# A minibinder for a pentatricopeptide repeat protein

A tryptophan on a helix, flanked by a histidine, a tyrosine and a run of aliphatic side chains, marks this site on a pentatricopeptide repeat-containing protein from asterids.

Target sequence: MNGFVKTGKLQKAFDFLQDMENSGMIPDIVSYNTLISGLCKMRNVEEGMKLFEVLELKGMSPDVITYNTLISSYCKESMFDKACLLLSRGVVKGFVPNHVTWYILVSSLLKELQ

Starting binder: MFIEALKEAVEYVKKNPELLEAVLKGGKPYAFPLEKTKKFVVIVNGKIYVYDLDEDGDLSPEAIEEIKRLFKEAQ

In silico complex, binder last:
């Protein structure tokens, strides 16, 4: 999984997930987190969000790592409104922000206002 | 509720240079209340923990115990 993300081939990463499903394998939350994290490192948060929505459609519950990764990526791209929207949607669905979530948001707001 | 507490926390930290430095650069641990949203904030090692205060402004016993551990680990 990590090797596909390092090559930067987003379509190949999506194709890999499809191949796993076609072979009767179900990618787990760790596999989605790894790919979402890689997309965010490549400054492609919107594709990371597409995978997040696929994860939800498959009935998986995004964990704190998935939320924090996307929120951090939105903040790093100066898209704070989208970070807050994702946070608000997550809280309605039972996401409980943790100490890393608070740090990401507080530090990002302090840096943006400086 | 979460966004309100976030805004109060940011305003409080901005007004206190030592807290601003602790968030941005790290350093010794800090703890302070947020009176409007009834929260208690602990900043330690690049992490920000937020606890509820009750109607009397008190922390729960579980929160007190956790905060004590956080400060010991930061020593």
């Amino acid at each position: 999984m990590n090797g596909f993300v390092k090559t930067g081939k987003l379509q190949k990463a999506f194709d890999f997930l499809q191949d796993m499903e076609n072979s009767g394998m179900i990618p787990d939350i760790v596999s989605y987190n790894t790919l979402i994290s890689g997309l965010c490192k490549m400054r492609n948060v919107e594709e990371g969000m597409k995978l997040f929505e696929v994860l939800e459609l498959k009935g998986m519950s995004p964990d704190v790592i998935t939320y924090n990764t996307l929120i951090s990526s939105y903040c790093k791209e100066s898209m704070f409104d989208k970070a807050c929207l994702l946070l608000s949607r997550g809280v309605v669905k039972g996401f409980v922000p943790n100490h890393v979530t608070w740090y990401i948001l507080v530090s990002s707001l302090l840096k943006e206002l400086q | 509720m979460f966004i309100e507490a976030l805004k109060e926390a940011v305003e409080y930290v901005k007004k206190n240079p030592e807290l601003l430095e602790a968030v941005l650069k790290g350093g010794k641990p800090y703890a302070f209340p947020l009176e409007k949203t009834k929260k208690f904030v602990v900043i330690v090692n690049g992490k920000i923990y937020v606890y509820d205060l009750d109607e009397d402004g008190d922390l729960s016993p579980e929160a007190i115990e956790e905060i004590k551990r956080l400060f010991k680990e930061a020593q």

Every structure and outcome here comes from a prediction model, and binding has not been measured.

The binder has 75 residues, so any residue numbered 80 or above belongs to the target, including that tryptophan, Trp102. Each trial alters the baseline, the best design so far.

## Around Trp102 and Tyr103

Gly46, in a binder loop, only grazes the target's Tyr103. What does G46K do?

Predicted affinity rises, and the replacement enters the baseline. Lys46 packs against Tyr103, probably because its long methylene chain offers the ring a surface that glycine lacks.

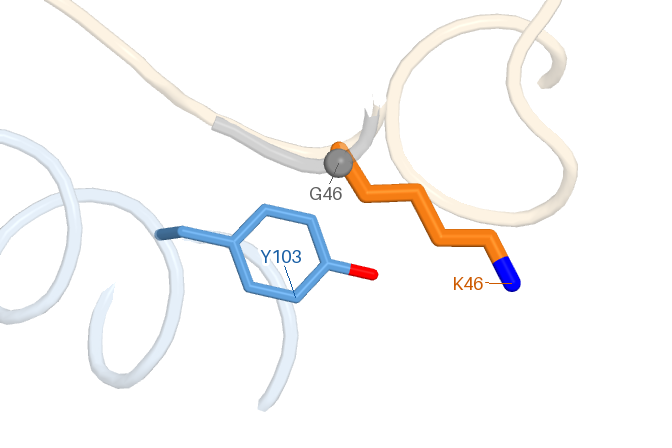
G46K beside Tyr103, with the old side chain gray, the new one orange and target residues blue. These views use one predicted model apiece and draw its polar contacts as dashes; a bond that most other predictions lack is treated as absent in the text.

Ala9, in the binder's first helix, just reaches Trp102. How does A9I fare?

The calculation favors it, and it is kept. Ile9 lies against Trp102 and Val106, apparently filling hydrophobic space that a methyl group leaves open.

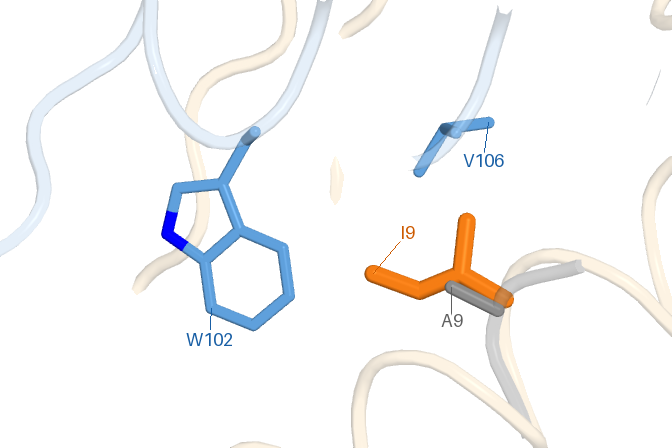
A9I with Trp102 and Val106.

Lys14 in the first helix rests on Leu113, and Lys47 in the third strand on His99. What follows from K14Q with K47H?

Predicted affinity is higher, and both are carried forward. Gln14 and His47 keep the same partners, so the contacts do not explain the gain, and neither replacement can be credited alone.

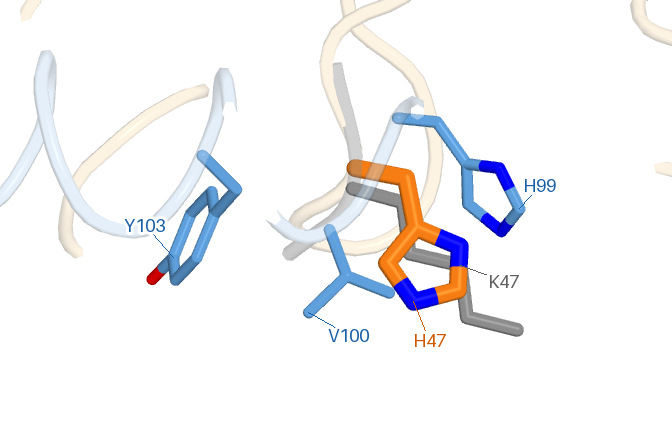
K47H with His99, Val100 and Tyr103.

The loop residues Asn45 and Asp56 have no lasting target contact. Do N45G and D56N matter?

Predicted affinity is about the same, and the baseline stands. Gly45 brushes Tyr103, Asn56 stays clear, and the binder's Leu24 picks up Gln114, all to little apparent effect.

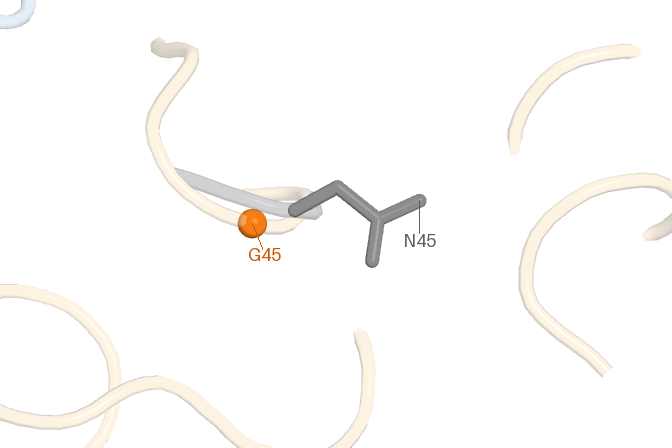
N45G, with no target residue near enough to draw.

Ile9 sits on Trp102 and Val106, and Lys46 on Tyr103. What happens with I9L and K46V?

Predicted affinity falls sharply, so both are dropped. The new side chains meet the same partners, but the backbone of the binder's Val23 loses its hydrogen bond to Tyr103. Altered branching or reach may disturb the fit, though either replacement could be responsible.

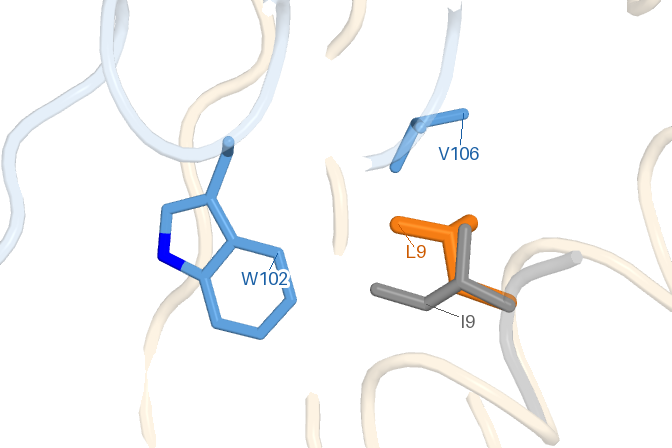
I9L with Trp102 and Val106.

Besides Ile9 on Trp102 and Val106, the binder has Leu20, in its second helix, on Leu110. The strand residue Ile48 contacts Trp102, Tyr103 and Val106 and shares a backbone hydrogen bond with His99. How do I9F, L20K and I48A fare together?

The calculation strongly disfavors them, and none is kept. Phe9 retains its partners, but Lys20 leaves Leu110 and only skims Gln114. Ala48 keeps the hydrogen bond yet loses Val106, and the binder's Ile3 leaves Cys84. Reduced hydrophobic packing is a plausible cause.

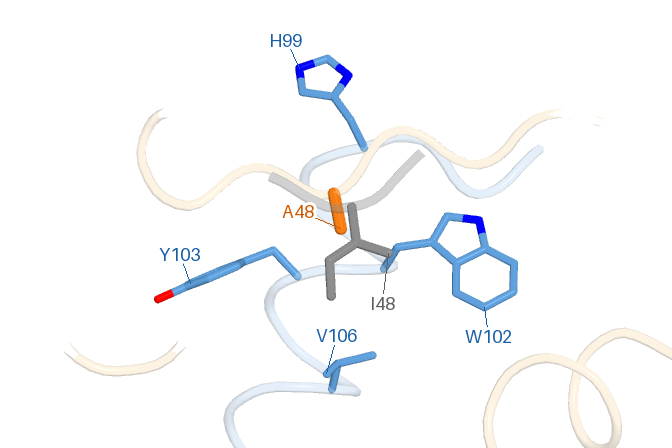
I48A with His99, Trp102, Tyr103 and Val106.

## The binder's third helix

Ile67 makes no steady contact with the target. What is the effect of I67V?

Predicted affinity hardly moves, and the baseline is retained. Val67 is also away from the interface, and although Ile3 loses Cys84, the slightly smaller side chain seems tolerated.

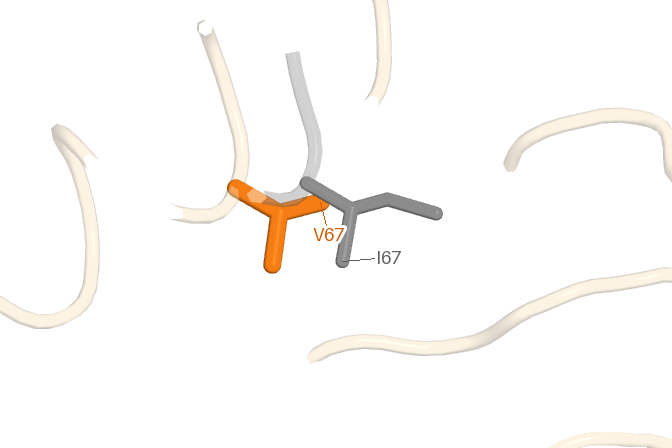
I67V, with no target residue close enough to show.

Ile64 likewise lies off the interface. What about I64K?

Predicted affinity is lower, and the replacement is discarded. Lys64 has no steady target contact either, so the interface offers no explanation. A charge here might unsettle the binder's own packing.

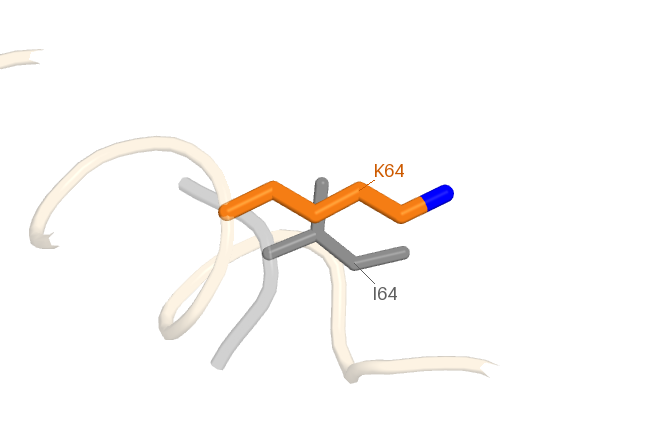
I64K, with no target residue within drawing range.

## The first helix and third strand

Ile3, near the binder's amino terminus, touches Cys84. What does I3L bring?

Predicted affinity is essentially level, so Ile3 stays. Leu3 has no regular partner, suggesting that this peripheral contact contributes little.

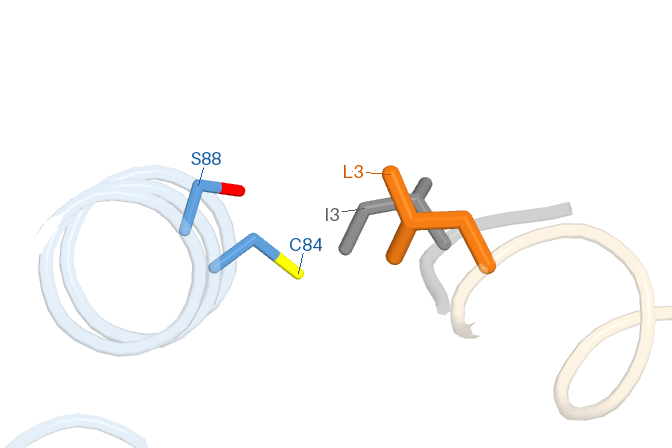
I3L with Cys84 and Ser88.

Val13, in the first helix, packs against Leu110. How does the calculation respond to V13W?

Predicted affinity falls steeply, and valine remains. Trp13 loses Leu110 and merely grazes Val106, while Gln14 leaves Leu113 and the Val23 hydrogen bond to Tyr103 disappears. The indole is probably too bulky and shifts the binder.

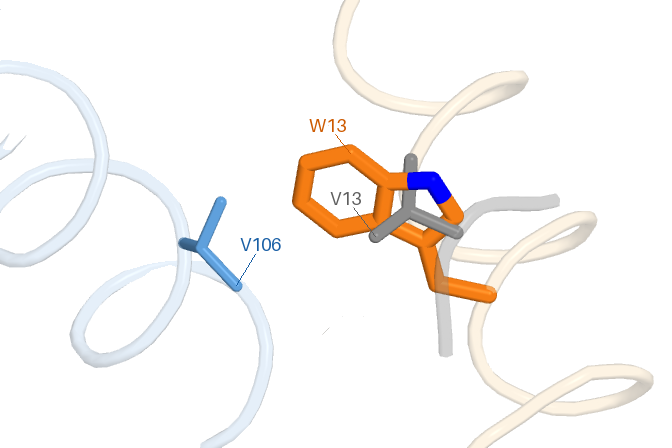
V13W with Val106, the old binder laid onto the new pose.

Phe2 nestles among Leu87, Pro97, Trp102 and Leu105. Ile48 covers Trp102, Tyr103 and Val106 and bonds to the His99 backbone, while Tyr49 lies on His99. What comes of F2L, I48Y and Y49H?

The set is heavily disfavored by the calculation and is set aside. The model cannot place this binder reliably, so no new contacts can be described. Shrinking Phe2 or crowding position 48 could each spoil the fit around Trp102, but the cause is unresolved.

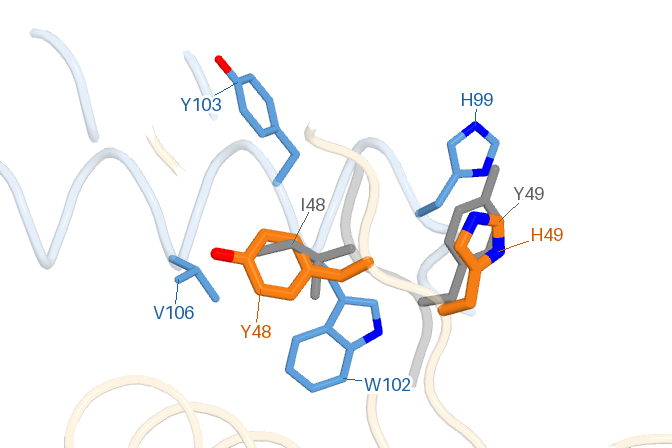
I48Y and Y49H with His99, Trp102, Tyr103 and Val106.

Leu6, in the first helix, contacts Trp102, Leu105, Val106 and Leu109. Does L6M change things?

Predicted affinity stays much the same, as does the baseline. Met6 keeps Leu105 and trades the others for Phe80, while the binder's Val10 gains Leu110 and Gln14 loses Leu113. These exchanges may roughly cancel.

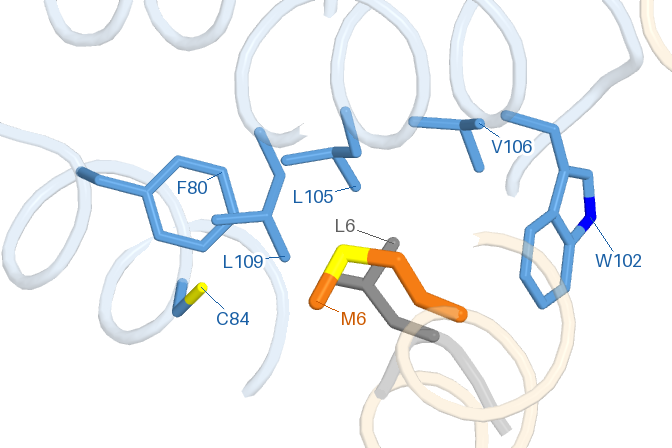
L6M with Phe80, Trp102, Leu105, Val106 and Leu109.

Tyr49 leans on His99. What happens when Y49F removes its hydroxyl?

The calculation shows no real preference, and Tyr49 is retained. Phe49 still meets His99, though Gln14 slips off Leu113. The ring seems sufficient for this contact.

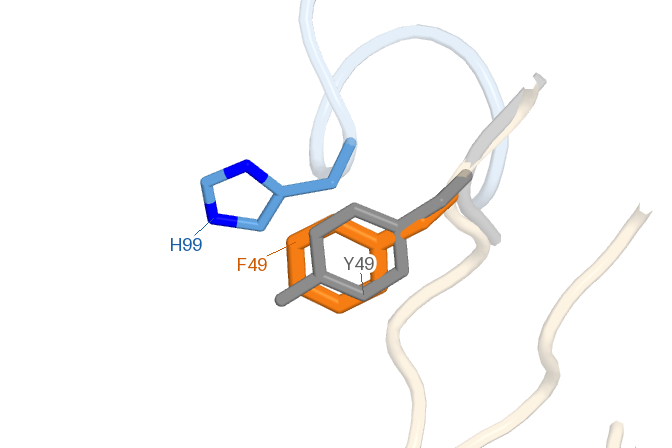
Y49F with His99.

Ala5, in the first helix, lightly touches Trp102. How does A5V compare?

Predicted affinity is little changed, and the replacement is not adopted. Val5 packs on Trp102 while Gln14 loses Leu113, so an added contact need not bring a net gain.

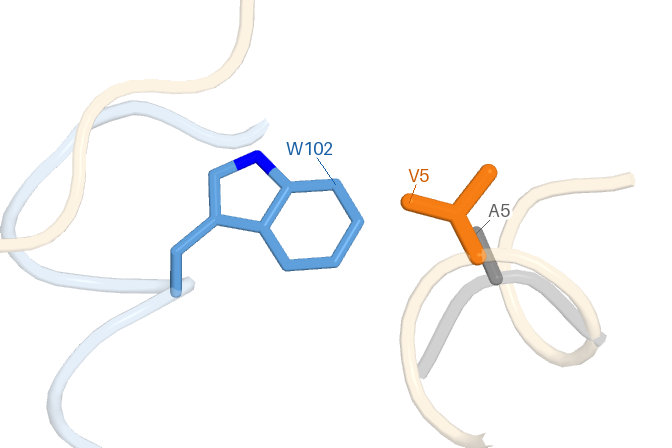
A5V with Trp102.

Leu6 lies against Trp102, Leu105, Val106 and Leu109, whereas Lys7 beside it and Lys25 in the second helix have no stable target partner. What do L6Y, K7Y and K25N do?

Predicted affinity rises, and all three join the baseline. Tyr6 exchanges Trp102 for Cys84, keeps the other partners and hydrogen bonds to the Leu105 backbone. Tyr7 covers Leu109, Val10 gains Leu110, and Asn25 remains off the target. The added packing and hydrogen bond may both help, but no replacement is tested alone.

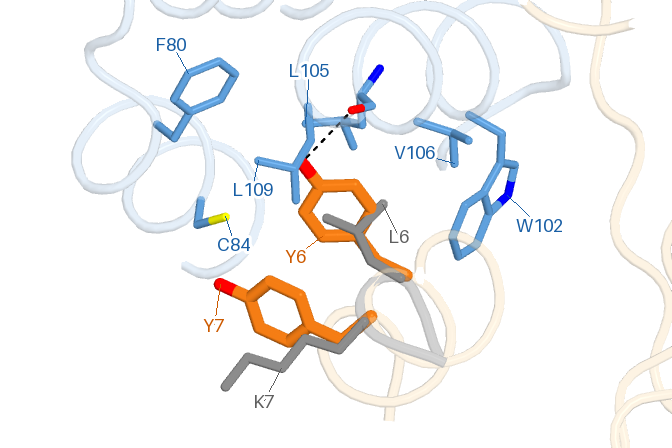
L6Y and K7Y with Cys84, Trp102, Leu105, Val106 and Leu109.

Val10 sits among Val106, Leu109 and Leu110. Ile48 still spans Trp102, Tyr103 and Val106, with its backbone and the Tyr49 ring meeting His99. What results from V10Y, I48L and Y49H?

Predicted affinity is far lower, and the baseline holds. The computed arrangement is too uncertain to assign contacts. Tyrosine may overfill position 10, although the strand replacements could also be at fault.

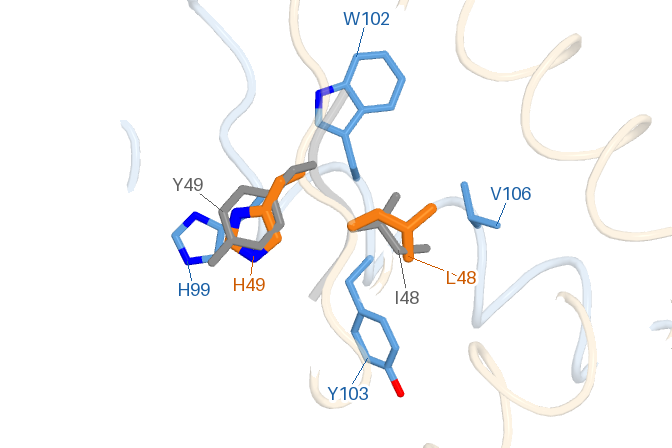
I48L and Y49H with His99, Trp102, Tyr103 and Val106.

Lys46 rests on Tyr103 and His47 on His99, next to Ile48 with its packing and backbone bond. How do K46G, H47K and I48V fare?

Predicted affinity falls a long way, and none is carried forward. Gly46 only brushes Tyr103, while Lys47 still meets His99. Val48 keeps Trp102 and Tyr103 but loses Val106 and the His99 bond, and the Val23 hydrogen bond goes too. Undoing the favored G46K probably contributes, and valine may be too short at 48.

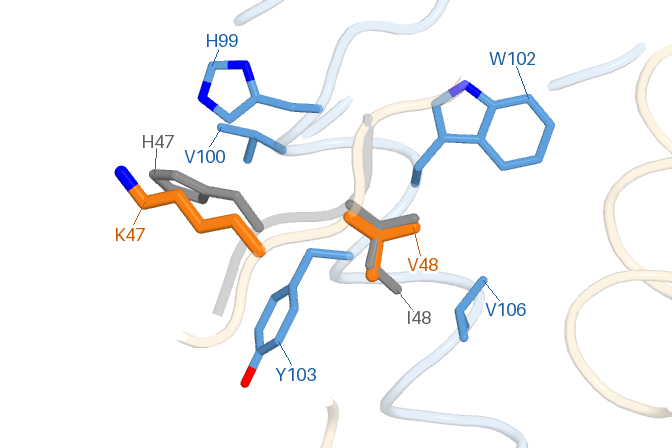
I48V and H47K with His99, Trp102, Tyr103 and Val106.

## What the target wants

The best design carries L6Y, K7Y, A9I, K14Q, K25N, G46K and K47H. Its predicted affinity is far higher than the starting binder's, and its interface is modelled with confidence.

Final binder: MFIEAYYEIVEYVQKNPELLEAVLNGGKPYAFPLEKTKKFVVIVNKHIYVYDLDEDGDLSPEAIEEIKRLFKEAQ

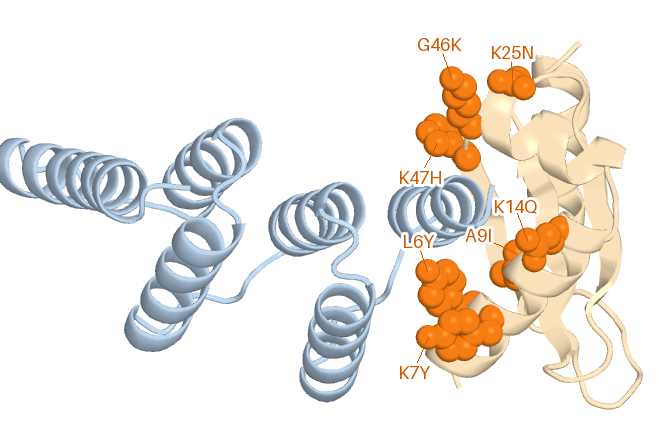
The final complex, with the target pale blue, the binder pale orange and side chains that differ from the start as orange spheres.

The predictions favor closely fitted hydrophobic cover for Trp102, Val106, Leu109 and Leu110. On the binder, Phe2, Ile9, Ile48 and Val50 surround Trp102, while the aliphatic Val10, Val13, Leu20 and Val23 meet Leu110. Tyrosines at 6 and 7 suit the Leu105 and Leu109 patch. Tyr103 is best served by a long side chain at 46 and the Val23 backbone hydrogen bond. His99 accepts histidine at 47, tyrosine or phenylalanine at 49, and a backbone bond from 48.

The calculation argues against tryptophan at 13 and lysine at 64. It also suggests keeping isoleucine at 9 and 48 and avoiding bulk at 10 or charge at 20, though those disfavored replacements all come in combinations. Conservative changes at 3, 5 and 67 make little predicted difference.